A surface that mixes greasy side chains with acidic loops poses an awkward problem: a binder has to cover the first without stranding the charges and backbone polar groups of the second. That was the chemistry of this site on an SsgA family sporulation and cell division regulator from Streptomyces, and the binder was a nanobody.

Target: MPITLEQATGARLLTADEQELAVPATLRYTSADPQSVHFVFPPWISLDGEEVTWRFARVLLEQGMQTPAVLGNVHVRPYGPSRTVVELRAEEGVAAVTFATSVLRRFLVSSLRVGD

Starting nanobody: QVQLQESGGGLVQAGGSLRLSCAASGSIDDIVATGWYRQAPGKEREFVATIIFQVIKNYADSVKGRFTISRDNAKNTVYLQMNSLKPEDTAVYYCAVGTVDPGDPPNPREYWGQGTQVTVSS

Predicted starting complex, target first:
């Protein structure tokens, strides 16, 4: 039976002029998709009433919290002493969202227990 | 307090192309999503395309491969490039934006343009 771990957290969207917009997020991991993590934003952010999900490799998050790492269009790197930024890159620009590194670390540690 | 101005609609023959524009002004710092919807006569308004966090694009199945949504952040303008148009694409096209209200509980706000007519003749 698949097990799902969810961790609610505050995230911060970085704007082009170095300002930040607070957005709520849920960090999600499931044993049914053990190589990925999901960053989920609530449906009321979206115009179509659907959750917004960023799905990417768990190992990319683990590596990027320590030193910059890239896989495909997803870049993860430390952002100052206490935060980690996750970037989605596209033709039109970059969406960049930061999270507290301590929250990401606890989430990833907890996910090892679910994956095992 | 977001104002939306659509443009670029018109009459085009089947197989043709149009580009719609939606310029946003006012309190635009909180916009996290922009999208296009359409409504044909006698039908319900339907989703066409969205762009979320400036980069995540979603499309209705009926337009995938033919329509492309894009954003010019410097102009706060969202575009819908419509290629290989069919008579079934005839509708009023509406621009919409979603904002994140930082209150507790947070509430999305939606703002809508007045629409632009697209007519595709056979």
């Amino acid at each position: 039976m698949p097990i799902t771990l969810e961790q609610a957290t505050g995230a911060r969207l970085l704007t082009a002029d170095e300002q930040e917009l607070a957005v709520p997020a849920t960090l999600r991991y499931t044993s049914a998709d053990p190589q990925s993590v999901h960053f989920v934003f609530p449906p009321w952010i979206s115009l179509d009433g659907e959750e917004v999900t960023w799905r990417f490799a768990r190992v990319l998050l683990e590596q990027g919290m320590q030193t910059p790492a890239v896989l495909g269009n997803v870049h993860v790197r430390p952002y100052g002493p206490s935060r980690t930024v996750v970037e989605l890159r596209a033709e039109e620009g970059v969406a960049a969202v930061t999270f507290a590194t301590s929250v990401l670390r606890r989430f990833l540690v907890s996910s090892l227990r679910v994956g095992d | 307090q977001v104002q939306l101005q659509e443009s670029g609609g018109g009459l085009v023959q089947a197989g043709g192309s149009l580009r719609l524009s939606c310029a946003a002004s006012g309190s635009i710092d909180d916009i996290v999503a922009t999208g296009w919807y359409r409504q044909a006569p006698g039908k319900e308004r339907e989703f066409v395309a969205t762009i979320i966090f400036q980069v995540i694009k979603n499309y209705a199945d009926s337009v995938k491969g033919r329509f492309t949504i894009s954003r010019d952040n410097a102009k706060n303008t969202v575009y819908l490039q419509m290629n290989s148009l069919k008579p079934e694409d005839t509708a009023v096209y509406y621009c919409a934006v979603g904002t994140v209200d930082p209150g507790d509980p947070p509430n999305p706000r939606e703002y809508w343009g007045q629409g632009t007519q697209v007519t595709v003749s056979s």

Every structure and every effect on binding described here was a computational prediction, not a measurement. Numbering is sequential along each chain, with no antibody scheme. Each design was built on and compared with the best so far, called the template.

## Design 1: A33L/G98L

Relative to the starting nanobody, A33L/G98L weakened the predicted association with the target. The edits added hydrophobic bulk to CDR1 and CDR3, but neither version could be placed reliably on the target, so contacts could not explain the result.

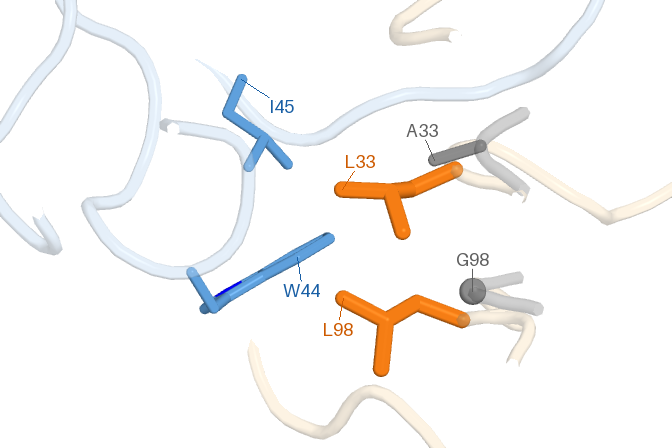
A33L/G98L near target W44 and I45, with the old binder laid onto the new pose, old side chains in gray, new ones in orange and target residues in blue. Here and below, any dashes link polar atoms that lie close in one sampled model; some don't hold up in repeat predictions, and the text doesn't count them.

## Design 2: N58K

N58K, in CDR2, was a predicted gain for binding and became the template. Where the earlier pose had been uncertain, the lysine now lay against target D48 and formed a salt bridge with it. A positive charge plausibly helped anchor the binder on this acidic loop.

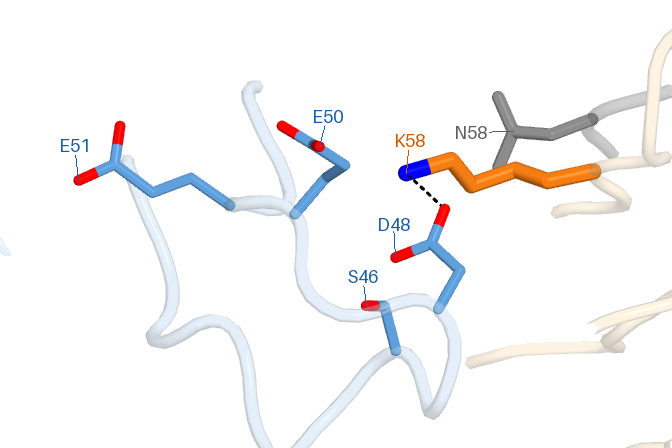
N58K with target S46, D48, E50 and E51.

## Design 3: K57R

Modelled binding deteriorated after K57R, next door in CDR2. Lysine had formed a salt bridge with target E92, whereas arginine leaned on that residue and hydrogen-bonded to its backbone. Binder I52 and I56 also lost hydrophobic contacts, suggesting that the larger group fitted less well despite its equal charge.

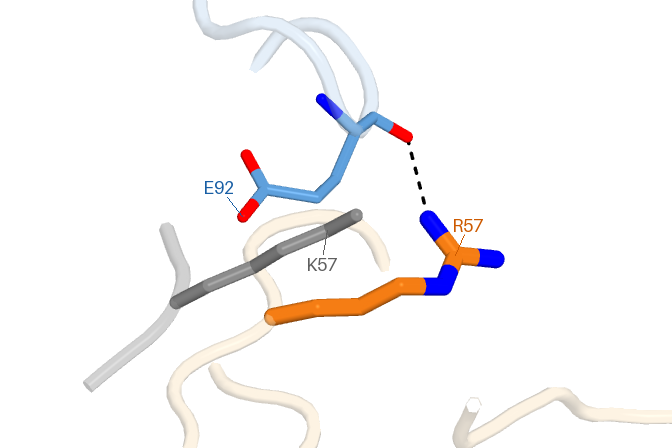
K57R beside target E92.

## Design 4: D30N

The CDR1 edit D30N did not appreciably alter the predicted association. Asparagine settled against target L21, which aspartate had only grazed, and binder V32 reached it too. The extra contact brought no clear benefit, and the template stood.

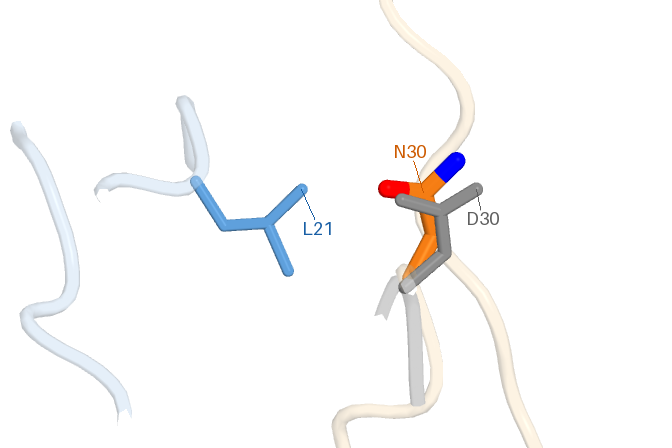
D30N beside target L21.

## Design 5: F53L

F53L, in CDR2, was a computed loss for binding. Phenylalanine had nestled among target L13, F41, I45 and W54, while leucine reached only L13 and F41. In this template, the broad ring apparently filled the hydrophobic patch better.

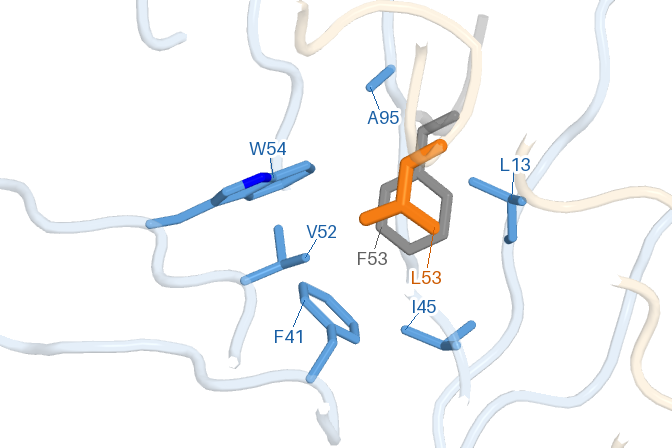
F53L among target L13, F41, I45, V52, W54 and A95.

## Design 6: P108S

Predicted binding remained comparable after P108S in CDR3, and the edit was left behind. Serine rested on target W44 as proline had, so that contact did not seem to require the proline ring.

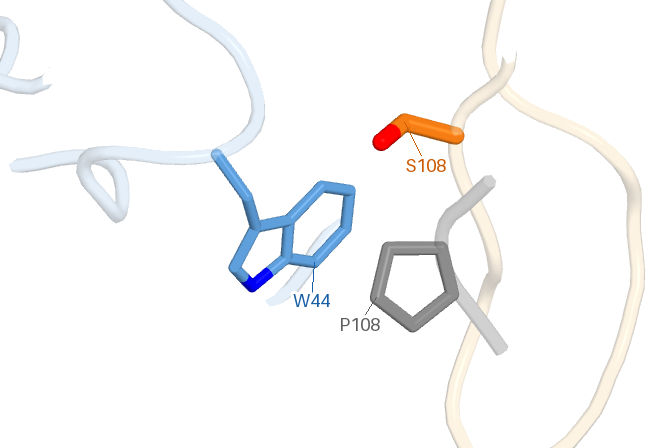
P108S beside target W44.

## Design 7: V32L/V100Y/P106G

Together, V32L/V100Y/P106G strengthened the modelled association, and all were carried forward. In CDR1, leucine kept valine's contact with target I45 and added L21 and V23. In CDR3, tyrosine stayed on target W44 and exchanged L21 for A22, V23 and P24, while glycine gave up proline's contact with target P24. The larger side chains may have covered the nonpolar surface better, but no single edit could take the credit.

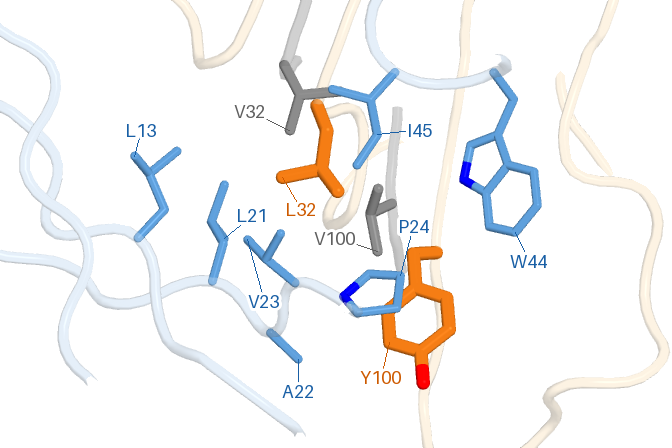
V100Y and V32L with target L13, L21, A22, V23, P24, W44 and I45.

## Design 8: G98I/Y100P/R109I

G98I/Y100P/R109I, all in CDR3, was a predicted loss for binding. Isoleucine 98 pressed on target W44 and L47, which glycine had only brushed, but proline traded the tyrosine's whole footprint for target L21. Position 109 made no lasting contact either way. Losing the aromatic ring was a plausible cause, though it was not isolated.

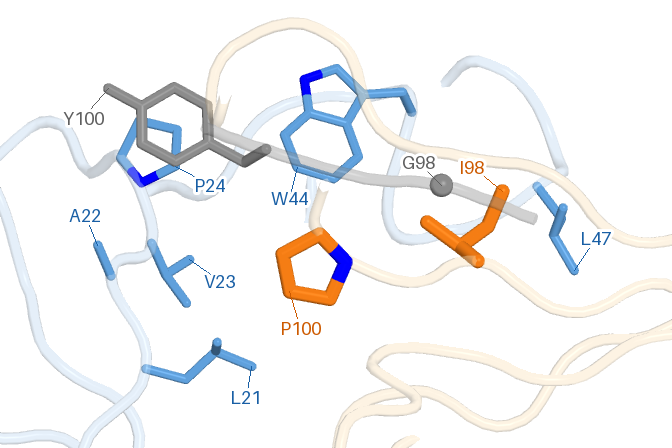
Y100P and G98I with target L21, A22, V23, P24, W44 and L47.

## Design 9: Q54S/Y100L

Computed binding deteriorated sharply after Q54S/Y100L. Position 54 in CDR2 only skimmed the target before and after. Leucine 100 retained target W44 but lost A22, V23 and P24, which again pointed toward the tyrosine's reach, although the serine may have contributed.

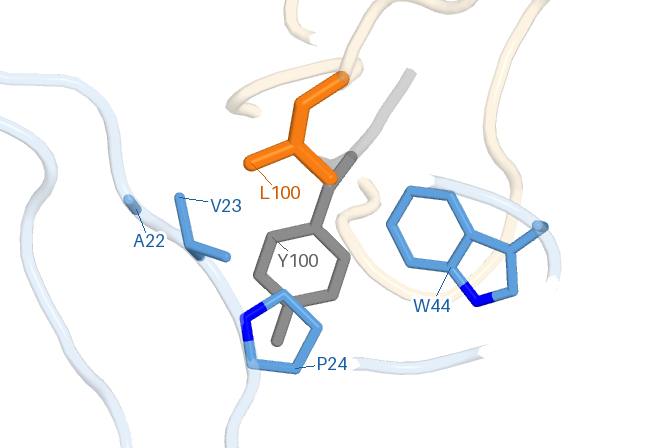
Y100L with target A22, V23, P24 and W44.

## Design 10: G98L

On its own, G98L strengthened the predicted association and entered the template. Glycine had hardly reached target W44 and L47, whereas leucine sat against S46 and L47, probably filling spare room. Binder F47 and T50 also closed on target L47. The same edit had been part of the losing pair in design 1, so its companion or its background evidently mattered.

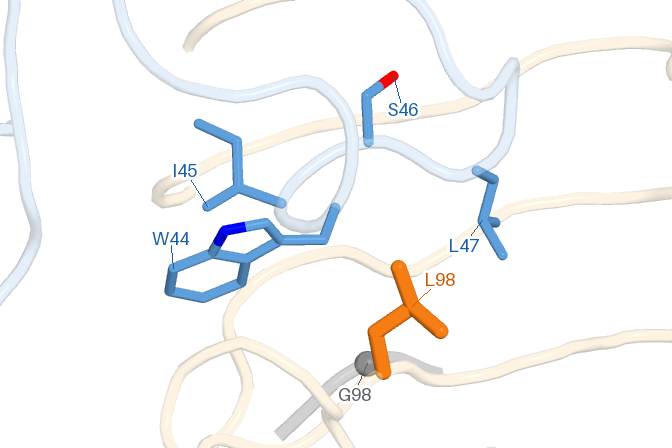
G98L with target W44, I45, S46 and L47, the old binder laid onto the new pose.

## Design 11: A33S/Q54G

A33S/Q54G was a modelled gain for binding, and both edits were kept. In CDR1, alanine's faint contact with target I45 and L47 gave way to hydrogen bonds from serine to their backbone. Position 54 stayed at the fringe of target E92. The hydrogen bonds were the more visible explanation, but glycine could also have eased the CDR2 turn.

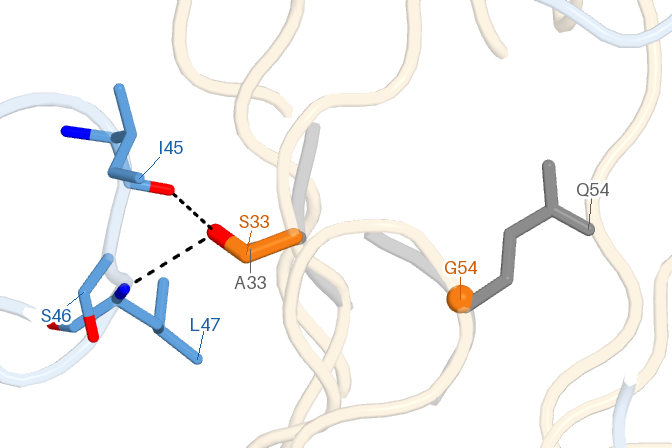
A33S/Q54G with target I45, S46 and L47.

## Design 12: L98A

Predicted binding deteriorated after L98A in CDR3. Leucine's hold on target S46 and L47 shrank to glancing contacts with W44, I45 and L47, and binder S33 lost its hydrogen bond to target L47. This supported the idea that leucine's bulk filled useful space.

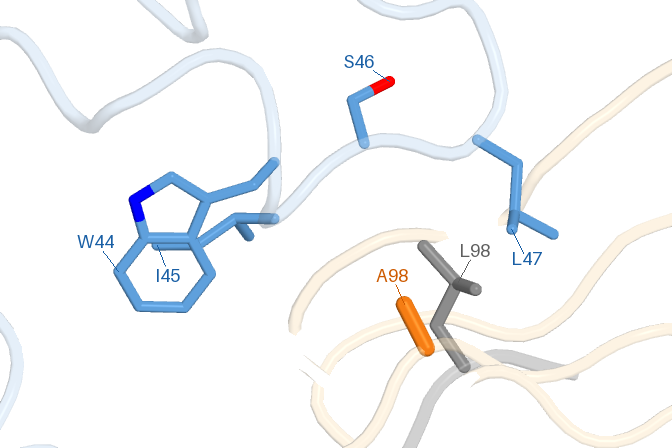
L98A with target W44, I45, S46 and L47.

## Design 13: I52L

Relative to the template, I52L in CDR2 weakened the computed association. Both isomers touched target I45, S46 and V52, so their own contacts did not explain it. Moving the branch point may have nudged the neighbours, since binder F53 lost target F41 and binder I56 lost target V52.

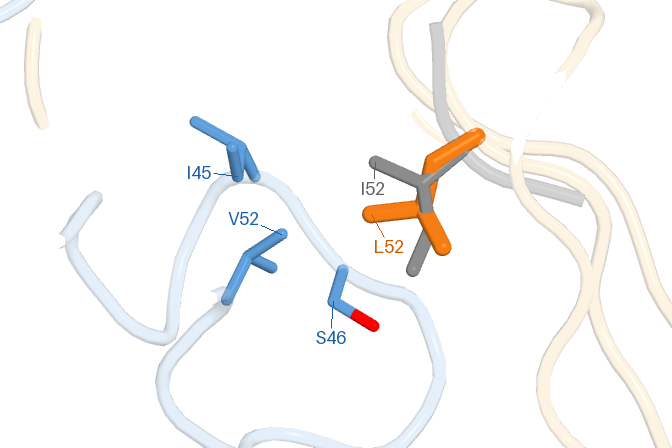
I52L with target I45, S46 and V52.

## Design 14: D29S

D29S, in CDR1, was predicted to be binding-neutral and was not kept. Aspartate had sat close to the like charge of target D17, and serine hydrogen-bonded to it instead. That attractive swap may have mattered little because water can screen exposed charges.

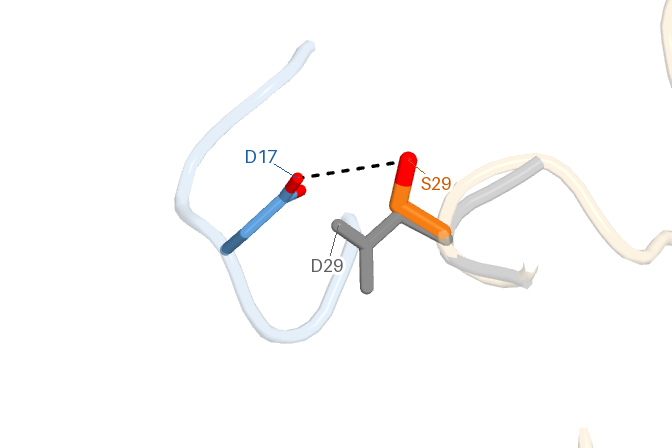
D29S beside target D17.

## Design 15: G35L

Modelled binding deteriorated severely after G35L in CDR1. Leucine pressed against target L47, which glycine had scarcely touched, but binder S33 lost its hydrogen bond to that residue and binder L32 came off target I45. The added bulk probably crowded the target loop out of position.

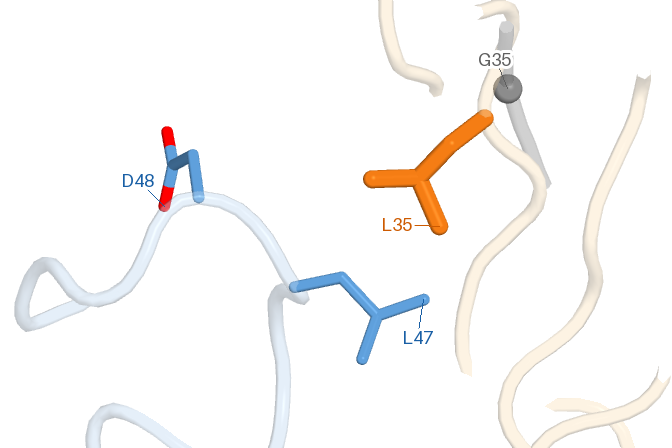
G35L with target L47 and D48.

## Design 16: D30H

D30H left the predicted association essentially unaltered, so the template stood. Histidine firmed up aspartate's marginal contact with target L21 and hydrogen-bonded to target Q19. As with asparagine, new contacts from this CDR1 position made little difference.

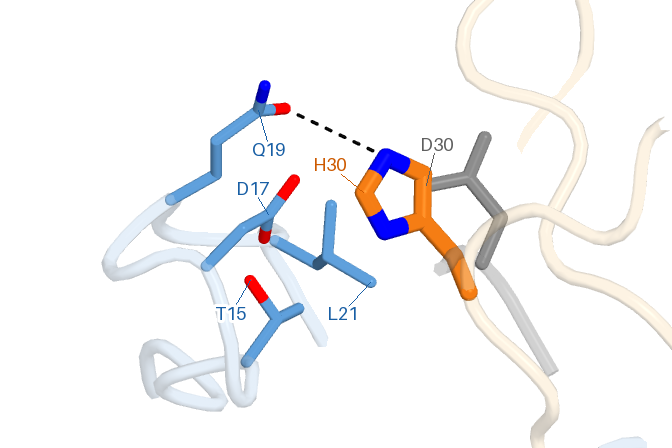
D30H with target T15, D17, Q19 and L21.

## Design 17: F53L

Repeated on the newer template, F53L was computed to be binding-neutral, and phenylalanine stayed. Leucine held target L13 but lost F41, I45 and W54, so the local contacts did not explain the tolerance. Interactions acquired since design 5 may have made the ring less critical.

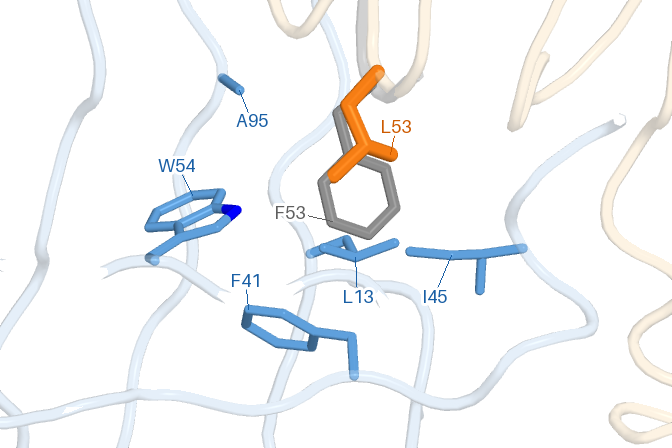
F53L among target L13, F41, I45, W54 and A95.

## Design 18: I56T

Predicted binding improved after I56T in CDR2, and the edit was kept. Isoleucine had lain against target V52, W54 and L88, while threonine formed a hydrogen bond to W54. Threonine retains a branched shape, and its well-placed polar contact apparently outweighed the lost hydrophobic ones.

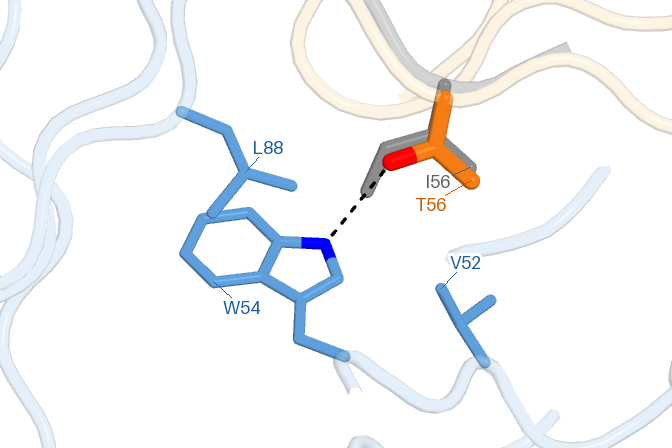
I56T with target V52, W54 and L88.

## The final design

Design 18 was the best overall, carrying V32L/A33S/Q54G/I56T/N58K/G98L/V100Y/P106G. It was predicted to bind far better than the starting nanobody, with a confidently modelled interface.

Final nanobody: QVQLQESGGGLVQAGGSLRLSCAASGSIDDILSTGWYRQAPGKEREFVATIIFGVTKKYADSVKGRFTISRDNAKNTVYLQMNSLKPEDTAVYYCAVLTYDPGDPGNPREYWGQGTQVTVSS

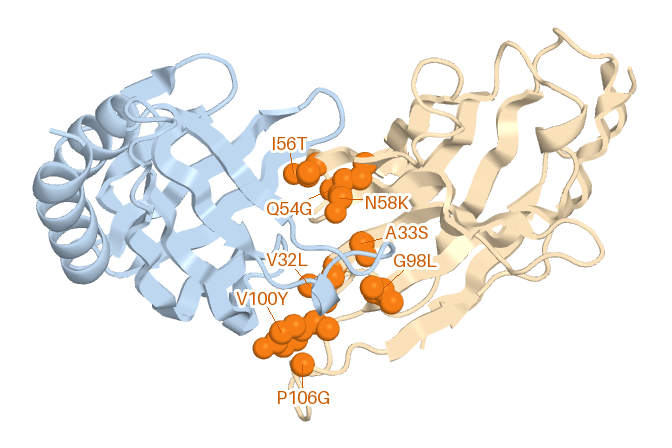
The final complex, with the target in pale blue, the binder in pale orange and side chains that differ from the start as orange spheres.

## What this target wants

The predictions favored a close fit around the target's W44 to D48 stretch. On the binder, that meant hydrophobic L32, I52 and L98, backbone hydrogen bonds from the small S33 and framework Y37, and a broad Y100 spanning target W44 and the strand around A22. The edits at 32, 33 and 100 arrived in groups, so their individual worth was less certain.

In CDR2, the predictions favored lysines at 57 and 58 facing target E92 and D48, and a small hydrogen-bonding side chain at 56 facing target W54. Binder F53 covered the hydrophobic patch, though its advantage over leucine depended on the template.

Edits at binder positions 29, 30 and 108 offered little. The changes to avoid, by these predictions, were adding bulk at 35, shrinking 98, combinations that removed Y100, and the seemingly harmless swaps I52L and K57R.